User: The target is an acylphosphatase from Evansella: MVRYKGVVEGRVQGVGFRYFTKQLALEAELTGWVKNTPEGTVEFEVQGNRSAVRSFMRKIQQAKYPAKVTNLSLKNIHPLNNETKFKIIYT

The starting nanobody is: QVQLQESGGGLVQPGGSLRLSCAASGSSISDFGHGWYRQAPGKQRELVAAIYGPDFYFYADSVKGRFTISRDNAKNTVYLQMNSLKPEDTAVYYCTAVGDGESTLYWGQGTQVTVSS

Predicted structure:
């Protein structure tokens, strides 16, 4: 069980990227969340099996038309108990 | 809850076209994001196209310019138009659906596409 916080830079807001992220997370049976930031980036936290999380983070970077990922910053963080969903957070 | 059923697969020659349909029941397709995955034998599933909201969509580089995802809300159906098909496009194609409040990715049963001489 591992958890990562990620910050995604590029053309990632207004292009369906949060739904793409949620779809990948649900495919891999991961939990967490994704949101747009005021700075124009996308932030996420993702939790689950180490191999599945690693694959998810690789696939996130492969997002293409109309999205374009130019940088991904990752930090290993403490896992949560009892998280069962992957949510899009709207602000 | 939504149920998804794909149709329109088959055998086609290289350079040919097919249109896949994904009929939804149980809920309106307008409440979901939709995608098409494919899986060739011995390979991992690959997201090839997706549509999110009115103007947001995704295409894998391998199909960009050749495949078009669309939907018809009146028929509650999502489509994948596949043009200029190549042998590399041979796979089982799966329709998917995901909503904002849902923690489940819904899958169809798949339809076989075979591109061969």
């Amino acid at each position: 069980m591992v958890r990562y916080k990620g910050v995604v830079e590029g053309r990632v807001q207004g292009v369906g990227f949060r739904y793409f992220t949620k779809q990948l997370a649900l495919e891999a049976e991961l939990t967490g969340w994704v949101k747009n930031t005021p700075e124009g980036t996308v932030e996420f936290e993702v939790q689950g099996n180490r191999s599945a999380v690693r694959s998810f983070m690789r696939k996130i970077q492969q997002a293409k038309y109309p999205a374009k990922v130019t940088n991904l910053s990752l930090k290993n963080i403490h896992p949560l108990n009892n998280e069962t969903k992957f949510k899009i957070i709207y602000t | 809850q939504v149920q998804l059923q794909e149709s329109g697969g088959g055998l086609v020659q290289p350079g040919g076209s097919l249109r896949l349909s994904c009929a939804a029941s149980g809920s309106s397709i307008s409440d979901f994001g939709h995608g098409w995955y494919r899986q060739a034998p011995g390979k991992q599933r690959e997201l090839v196209a997706a549509i999110y909201g009115p103007d947001f969509y995704f295409y894998a580089d391998s199909v960009k310019g050749r495949f078009t995802i669309s939907r018809d809300n009146a028929k509650n159906t999502v489509y994948l138009q596949m043009n200029s098909l190549k042998p590399e496009d041979t796979a089982v194609y799966y329709c998917t659906a995901v909503g904002d409040g849902e923690s489940t990715l819904y899958w169809g049963q798949g339809t076989q596409v075979t591109v061969s001489s």

How does it sit on the target?

Reply: It has no reliably predicted placement. Every structure here is computed, and every binding outcome is judged from those modelled interfaces rather than measured. Numbering runs sequentially along each chain, not by an antibody scheme, and residues are the nanobody's unless marked as the target's. Each design is compared with the template, the best design so far.

User: What does F58L/T104V do?

Reply: F58L/T104V is expected to hurt. It removes an aromatic ring from CDR2 and a hydroxyl from CDR3, but neither version has a dependable pose, so contacts cannot explain the result. The starting design remains the template.

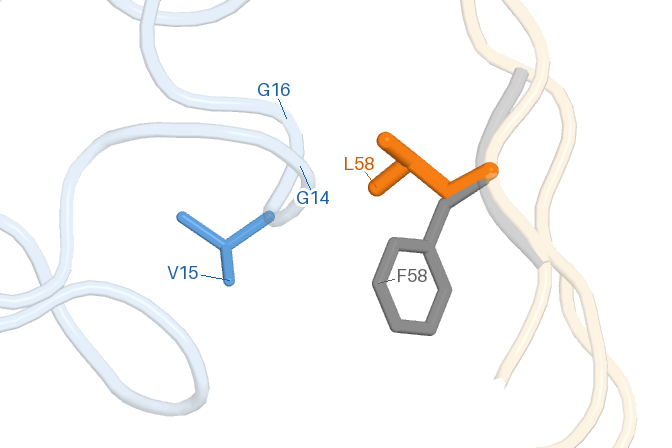
F58L near target G14, V15 and G16, with the old binder laid onto the new pose, the old side chain gray, the new one orange and target residues blue. In every panel, a dashed line is a polar contact in that particular model; a bond that most other predictions lack is treated as absent in the text.

User: What about Y52V?

Reply: Computed binding goes down with Y52V. A large aromatic in CDR2 becomes a short, branched side chain. The placement is still uncertain, so no particular contact can be blamed, and Y52 stays.

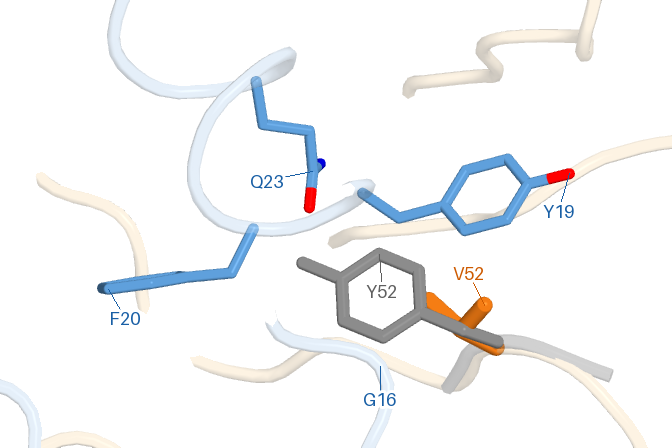
Y52V with target G16, Y19, F20 and Q23.

User: And G53S/G101F?

Reply: This pair outperforms the template in silico and replaces it. A credible pose now appears, although S53 in CDR2 has no consistent target contact and F101 in CDR3 only grazes target K22. Replacing flexible glycines may limit the shapes the loops adopt, but neither substitution can be credited alone.

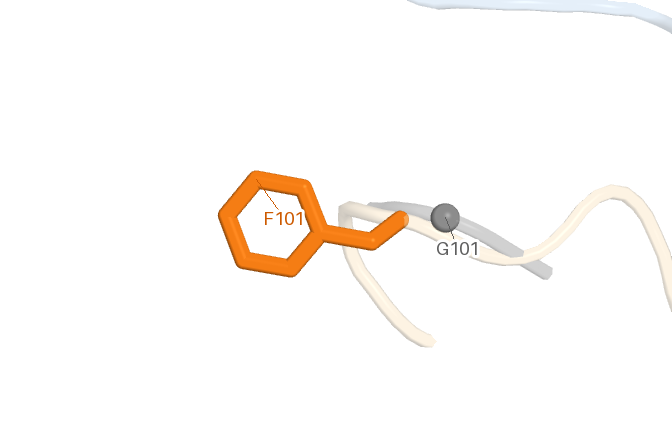
G101F, with no target residue close enough to draw.

User: How does G35S/Y52L fare?

Reply: It is predicted to be harmless but no improvement, so it is not kept. In CDR1, S35 hydrogen-bonds to target Q23, which glycine only brushes. L52 preserves the tyrosine's packing against target Y19 and F20 but loses its hydrogen bond to target Q23.

Elsewhere, Y37 trades packing for a hydrogen bond with target Q23, while target E27 loses its salt bridge with R45 and its contact with W107. The gains and losses may cancel.

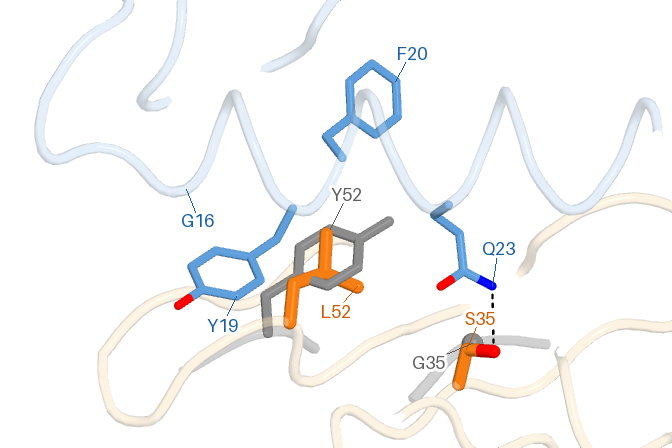
G35S/Y52L with target G16, Y19, F20 and Q23.

User: What happens with S103D?

Reply: Computed binding goes down sharply. In the template, S103 of CDR3 rests against target K85 and hydrogen-bonds to the backbone of target F86; with aspartate, the whole pose becomes uncertain. An acid beside a lysine looks attractive, but a carboxylate cannot donate a hydrogen bond as serine's hydroxyl can, which may matter more. S103 stays.

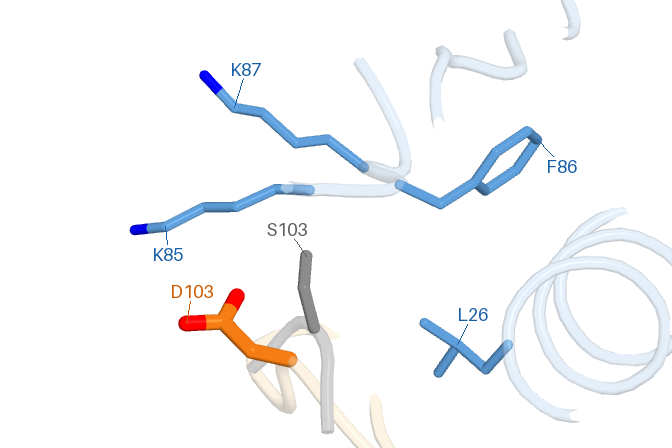
S103D with target L26, K85, F86 and K87.

User: And D100E/L105P?

Reply: This CDR3 pair is predicted to be very harmful and is dropped. The template's D100 makes a backbone hydrogen bond to target K22, and L105 lies against target L26 and E27. The variant has no trustworthy placement. Proline could distort the loop and remove leucine's packing, though this design does not separate the two substitutions.

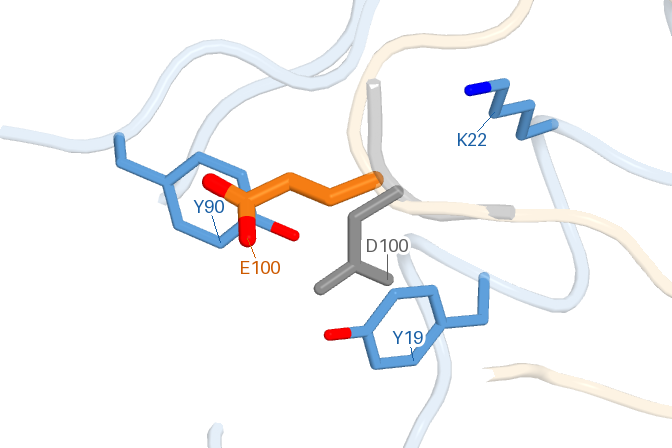
D100E with target Y19, K22 and Y90.

User: What about F32Y/D100E?

Reply: F32Y/D100E is expected to help, and it becomes the template. Position 32 in CDR1 makes no lasting contact with either ring. E100 keeps the backbone bond to target K22, adds packing against target Y19 and Y90, and hydrogen-bonds to the latter. F56 also gains contact with target A67, and V98 with target Q23.

Glutamate's extra reach is a plausible cause, although Y32 may contribute indirectly. The result also points to proline as the likelier problem in D100E/L105P.

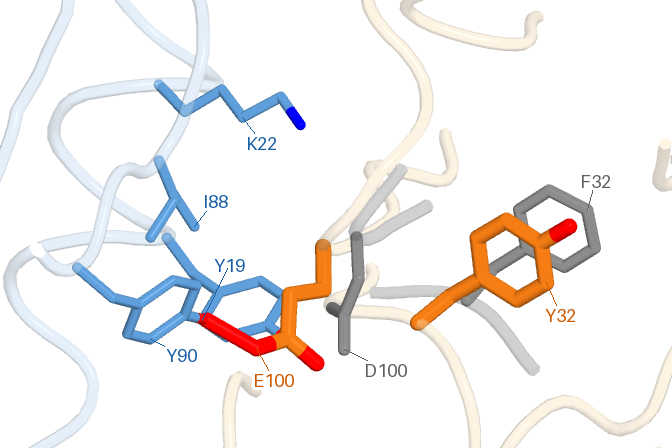
F32Y/D100E with target Y19, K22, I88 and Y90.

User: What does G33A do?

Reply: Computed binding goes up, and G33A is carried forward. Glycine at this CDR1 position scarcely reaches target Y19, whereas alanine's methyl sits against it, probably filling a small gap.

Other contacts shift too. Y37 hydrogen-bonds to target E27, and S53 to the backbone of target V15. Against that, R45 loses its salt bridge to target E27, Y37 and F58 lose packing with target Q23 and F20 respectively, and the nanobody's K64 approaches the like-charged target K64.

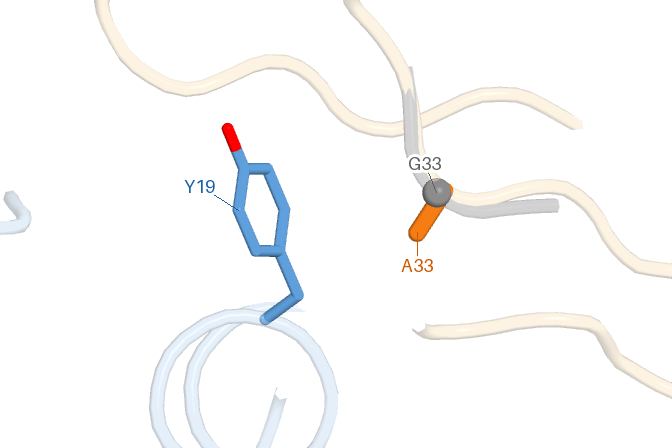
G33A with target Y19.

User: How about D55I?

Reply: D55I is predicted to be helpful and joins the template. The CDR2 aspartate only skims target P66, while isoleucine nestles against both target V15 and P66. A hydrophobic side chain probably suits this nonpolar patch better than a charge that prefers water. V98 picks up packing with target Q23, and E100 loses its packing with target Y19.

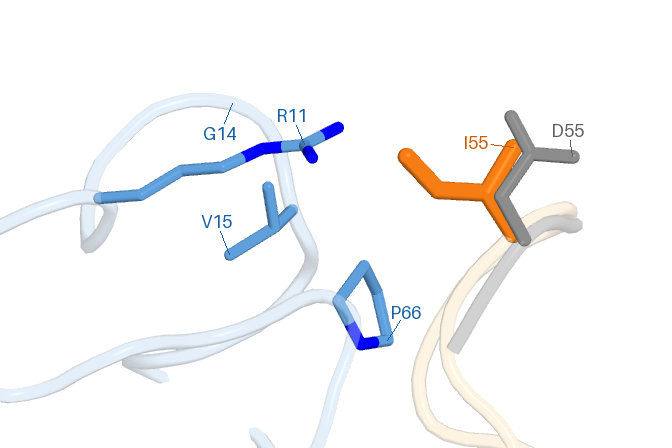
D55I with target R11, G14, V15 and P66.

User: And D31N/F101Y?

Reply: Computed binding is about unchanged, so the template stands. Before and after, position 31 in CDR1 has only glancing contact with target Y19, as does position 101 with target K22. Both seem too peripheral for these conservative substitutions to matter.

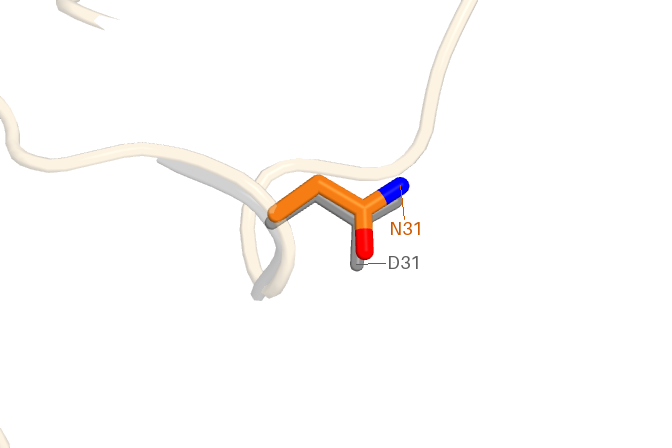
D31N, with no target residue near enough to show.

User: What does E100D/L105F give?

Reply: It underperforms in silico and is set aside. D100 packs and hydrogen-bonds with target Y19 and Y90 but lacks the backbone bond to target K22. F105 keeps leucine's contacts with target L26 and E27 and adds target Q23. V98 gains target L26 and F101 gains target Y90, while Y37 loses its hydrogen bond to target E27.

The lost bonds may outweigh the added contacts, but the cost cannot be assigned to either substitution.

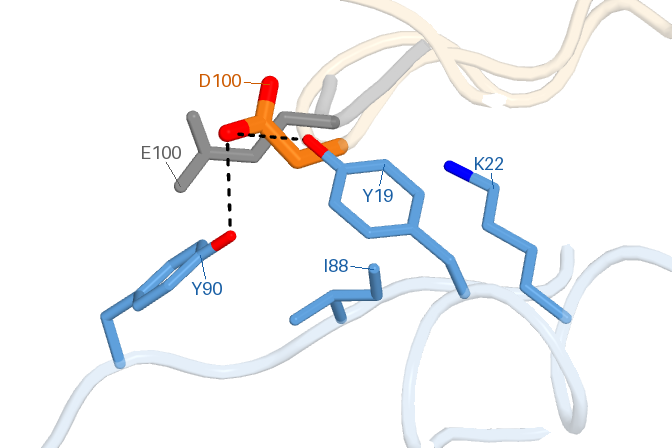
E100D with target Y19, K22, I88 and Y90.

User: What about G99Y?

Reply: G99Y is expected to hurt, so this CDR3 glycine stays. The backbone hydrogen bond from position 99 to target K22 survives, and E100 regains packing with target Y19, so the contacts do not explain the decline. Perhaps the loop needs glycine's flexibility or small size here.

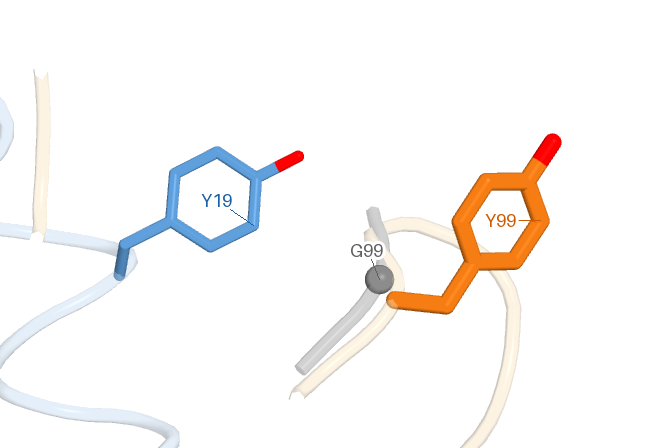
G99Y with target Y19.

User: And S103R?

Reply: S103R is predicted to be strongly harmful and is not kept. Arginine still lies against target K85, bringing positive charges together, but the bond to the target F86 backbone disappears. V98 also loses target Q23, and L105 loses target E27. Since both an acid and a base fare badly, serine's small size and hydroxyl probably matter more than charge.

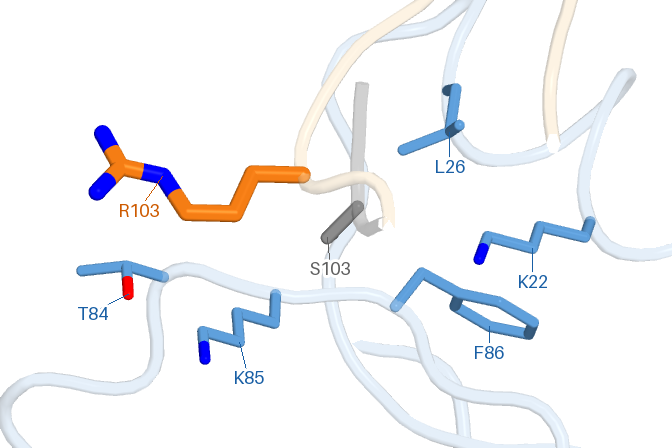
S103R with target K22, L26, T84, K85 and F86.

User: How does D31L fare?

Reply: D31L is predicted to be neutral, and the template keeps D31. Leucine, like aspartate, only brushes target Y19. Along with the asparagine variant, this suggests that position 31 has little chemical preference.

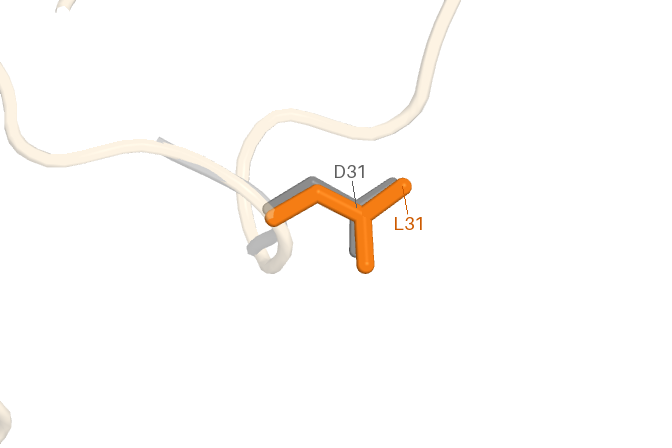
D31L, with no target residue within drawing distance.

User: What happens with D31N/V98L?

Reply: Computed binding goes down steeply, and the pair is discarded. N31 remains at the fringe of target Y19. In CDR3, L98 keeps valine's contacts with target K22 and Q23 and adds target Y19, while Y37 gains a hydrogen bond to target Q23. However, S103 loses its bond to target F86, and L105 leaves target E27.

Because position 31 appears tolerant, the likelier cause is the larger leucine displacing CDR3.

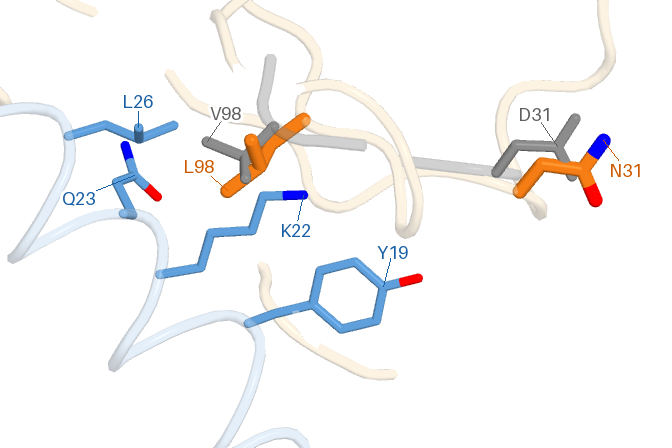
D31N/V98L with target Y19, K22, Q23 and L26.

User: And T104S?

Reply: T104S is expected to hurt a great deal, so threonine stays. Either residue makes only marginal contact with target L26, yet removing the methyl costs S103 its bond to target F86 and L105 its packing with target E27. Threonine's branching close to the backbone may hold its neighbours in position.

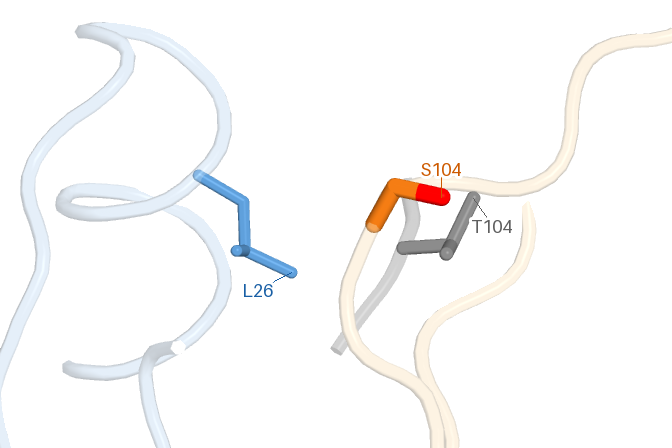
T104S with target L26.

User: What about V98L/F101S?

Reply: It underperforms badly in silico and is dropped. L98 again adds target Y19, and S101 grazes target K22 as phenylalanine does. Y37 and L47 gain contacts with target Q23, while Y52 loses its hydrogen bond there and meets target G16.

Once more, S103 loses its bond to target F86 and L105 loses target E27. That shared pattern implicates V98L, although neither design isolates it.

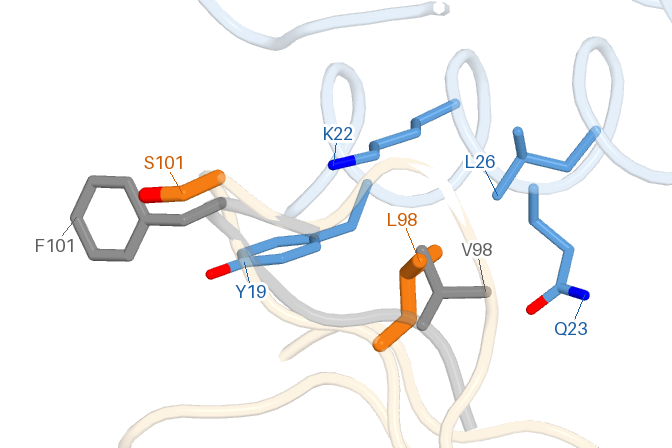
V98L/F101S with target Y19, K22, Q23 and L26.

User: What does T104L do?

Reply: T104L is predicted to be harmful, though less so than T104S, and the template is unchanged. Leucine also only skims target L26, so the contacts offer no explanation. Neither replacement has threonine's beta branching, which fits a role in shaping the loop.

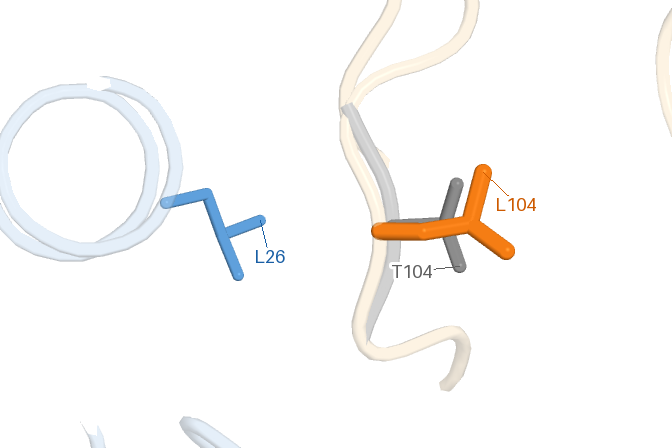
T104L with target L26.

User: Which design is best overall?

Reply: The best carries F32Y/G33A/G53S/D55I/D100E/G101F. Its computed binding is far better than that of the starting design, and its interface is confidently predicted.

Its sequence is: QVQLQESGGGLVQPGGSLRLSCAASGSSISDYAHGWYRQAPGKQRELVAAIYSPIFYFYADSVKGRFTISRDNAKNTVYLQMNSLKPEDTAVYYCTAVGEFESTLYWGQGTQVTVSS

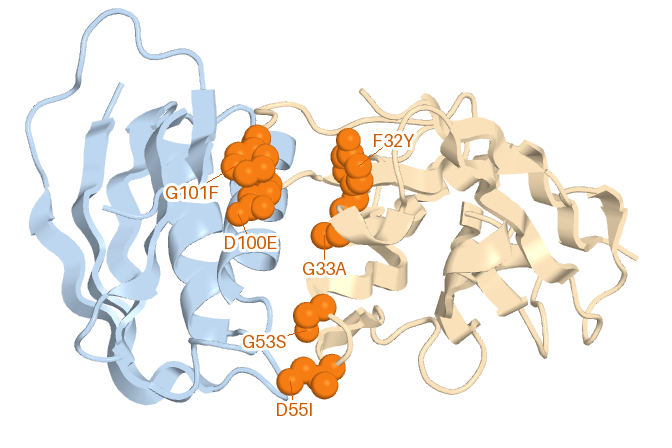
The whole final complex, with the target pale blue, the binder pale orange and side chains that differ from the start as orange spheres.

User: What does this target want from a binder?

Reply: The predictions favor close coverage of the target's helical face from Y19 to E27. A small A33 meets target Y19, and aromatic Y52 covers target Y19 and F20 while hydrogen-bonding to target Q23. Compact V98 fits against target K22 and Q23, hydrophobic L105 against target L26 and E27, and framework Y37 bonds to target E27.

On the adjoining target loops, they favor nonpolar side chains: I55 against target V15 and P66, and F56 spanning target V15 to F17, F20, P66 and A67.

In CDR3, the backbones of G99, E100 and E102 bond to target K22, the long acidic E100 reaches target Y90, and the small hydroxyl-bearing S103 bonds to the target F86 backbone, probably supported by T104.

Position 31 appears tolerant. The predictions disfavor a charge at 103, bulk at 99 and serine or leucine at 104, and probably leucine at 98 and proline at 105. Every large drop that retains a pose loses both the S103 bond to target F86 and the L105 contact with target E27, so they favor preserving that CDR3 geometry over adding contacts.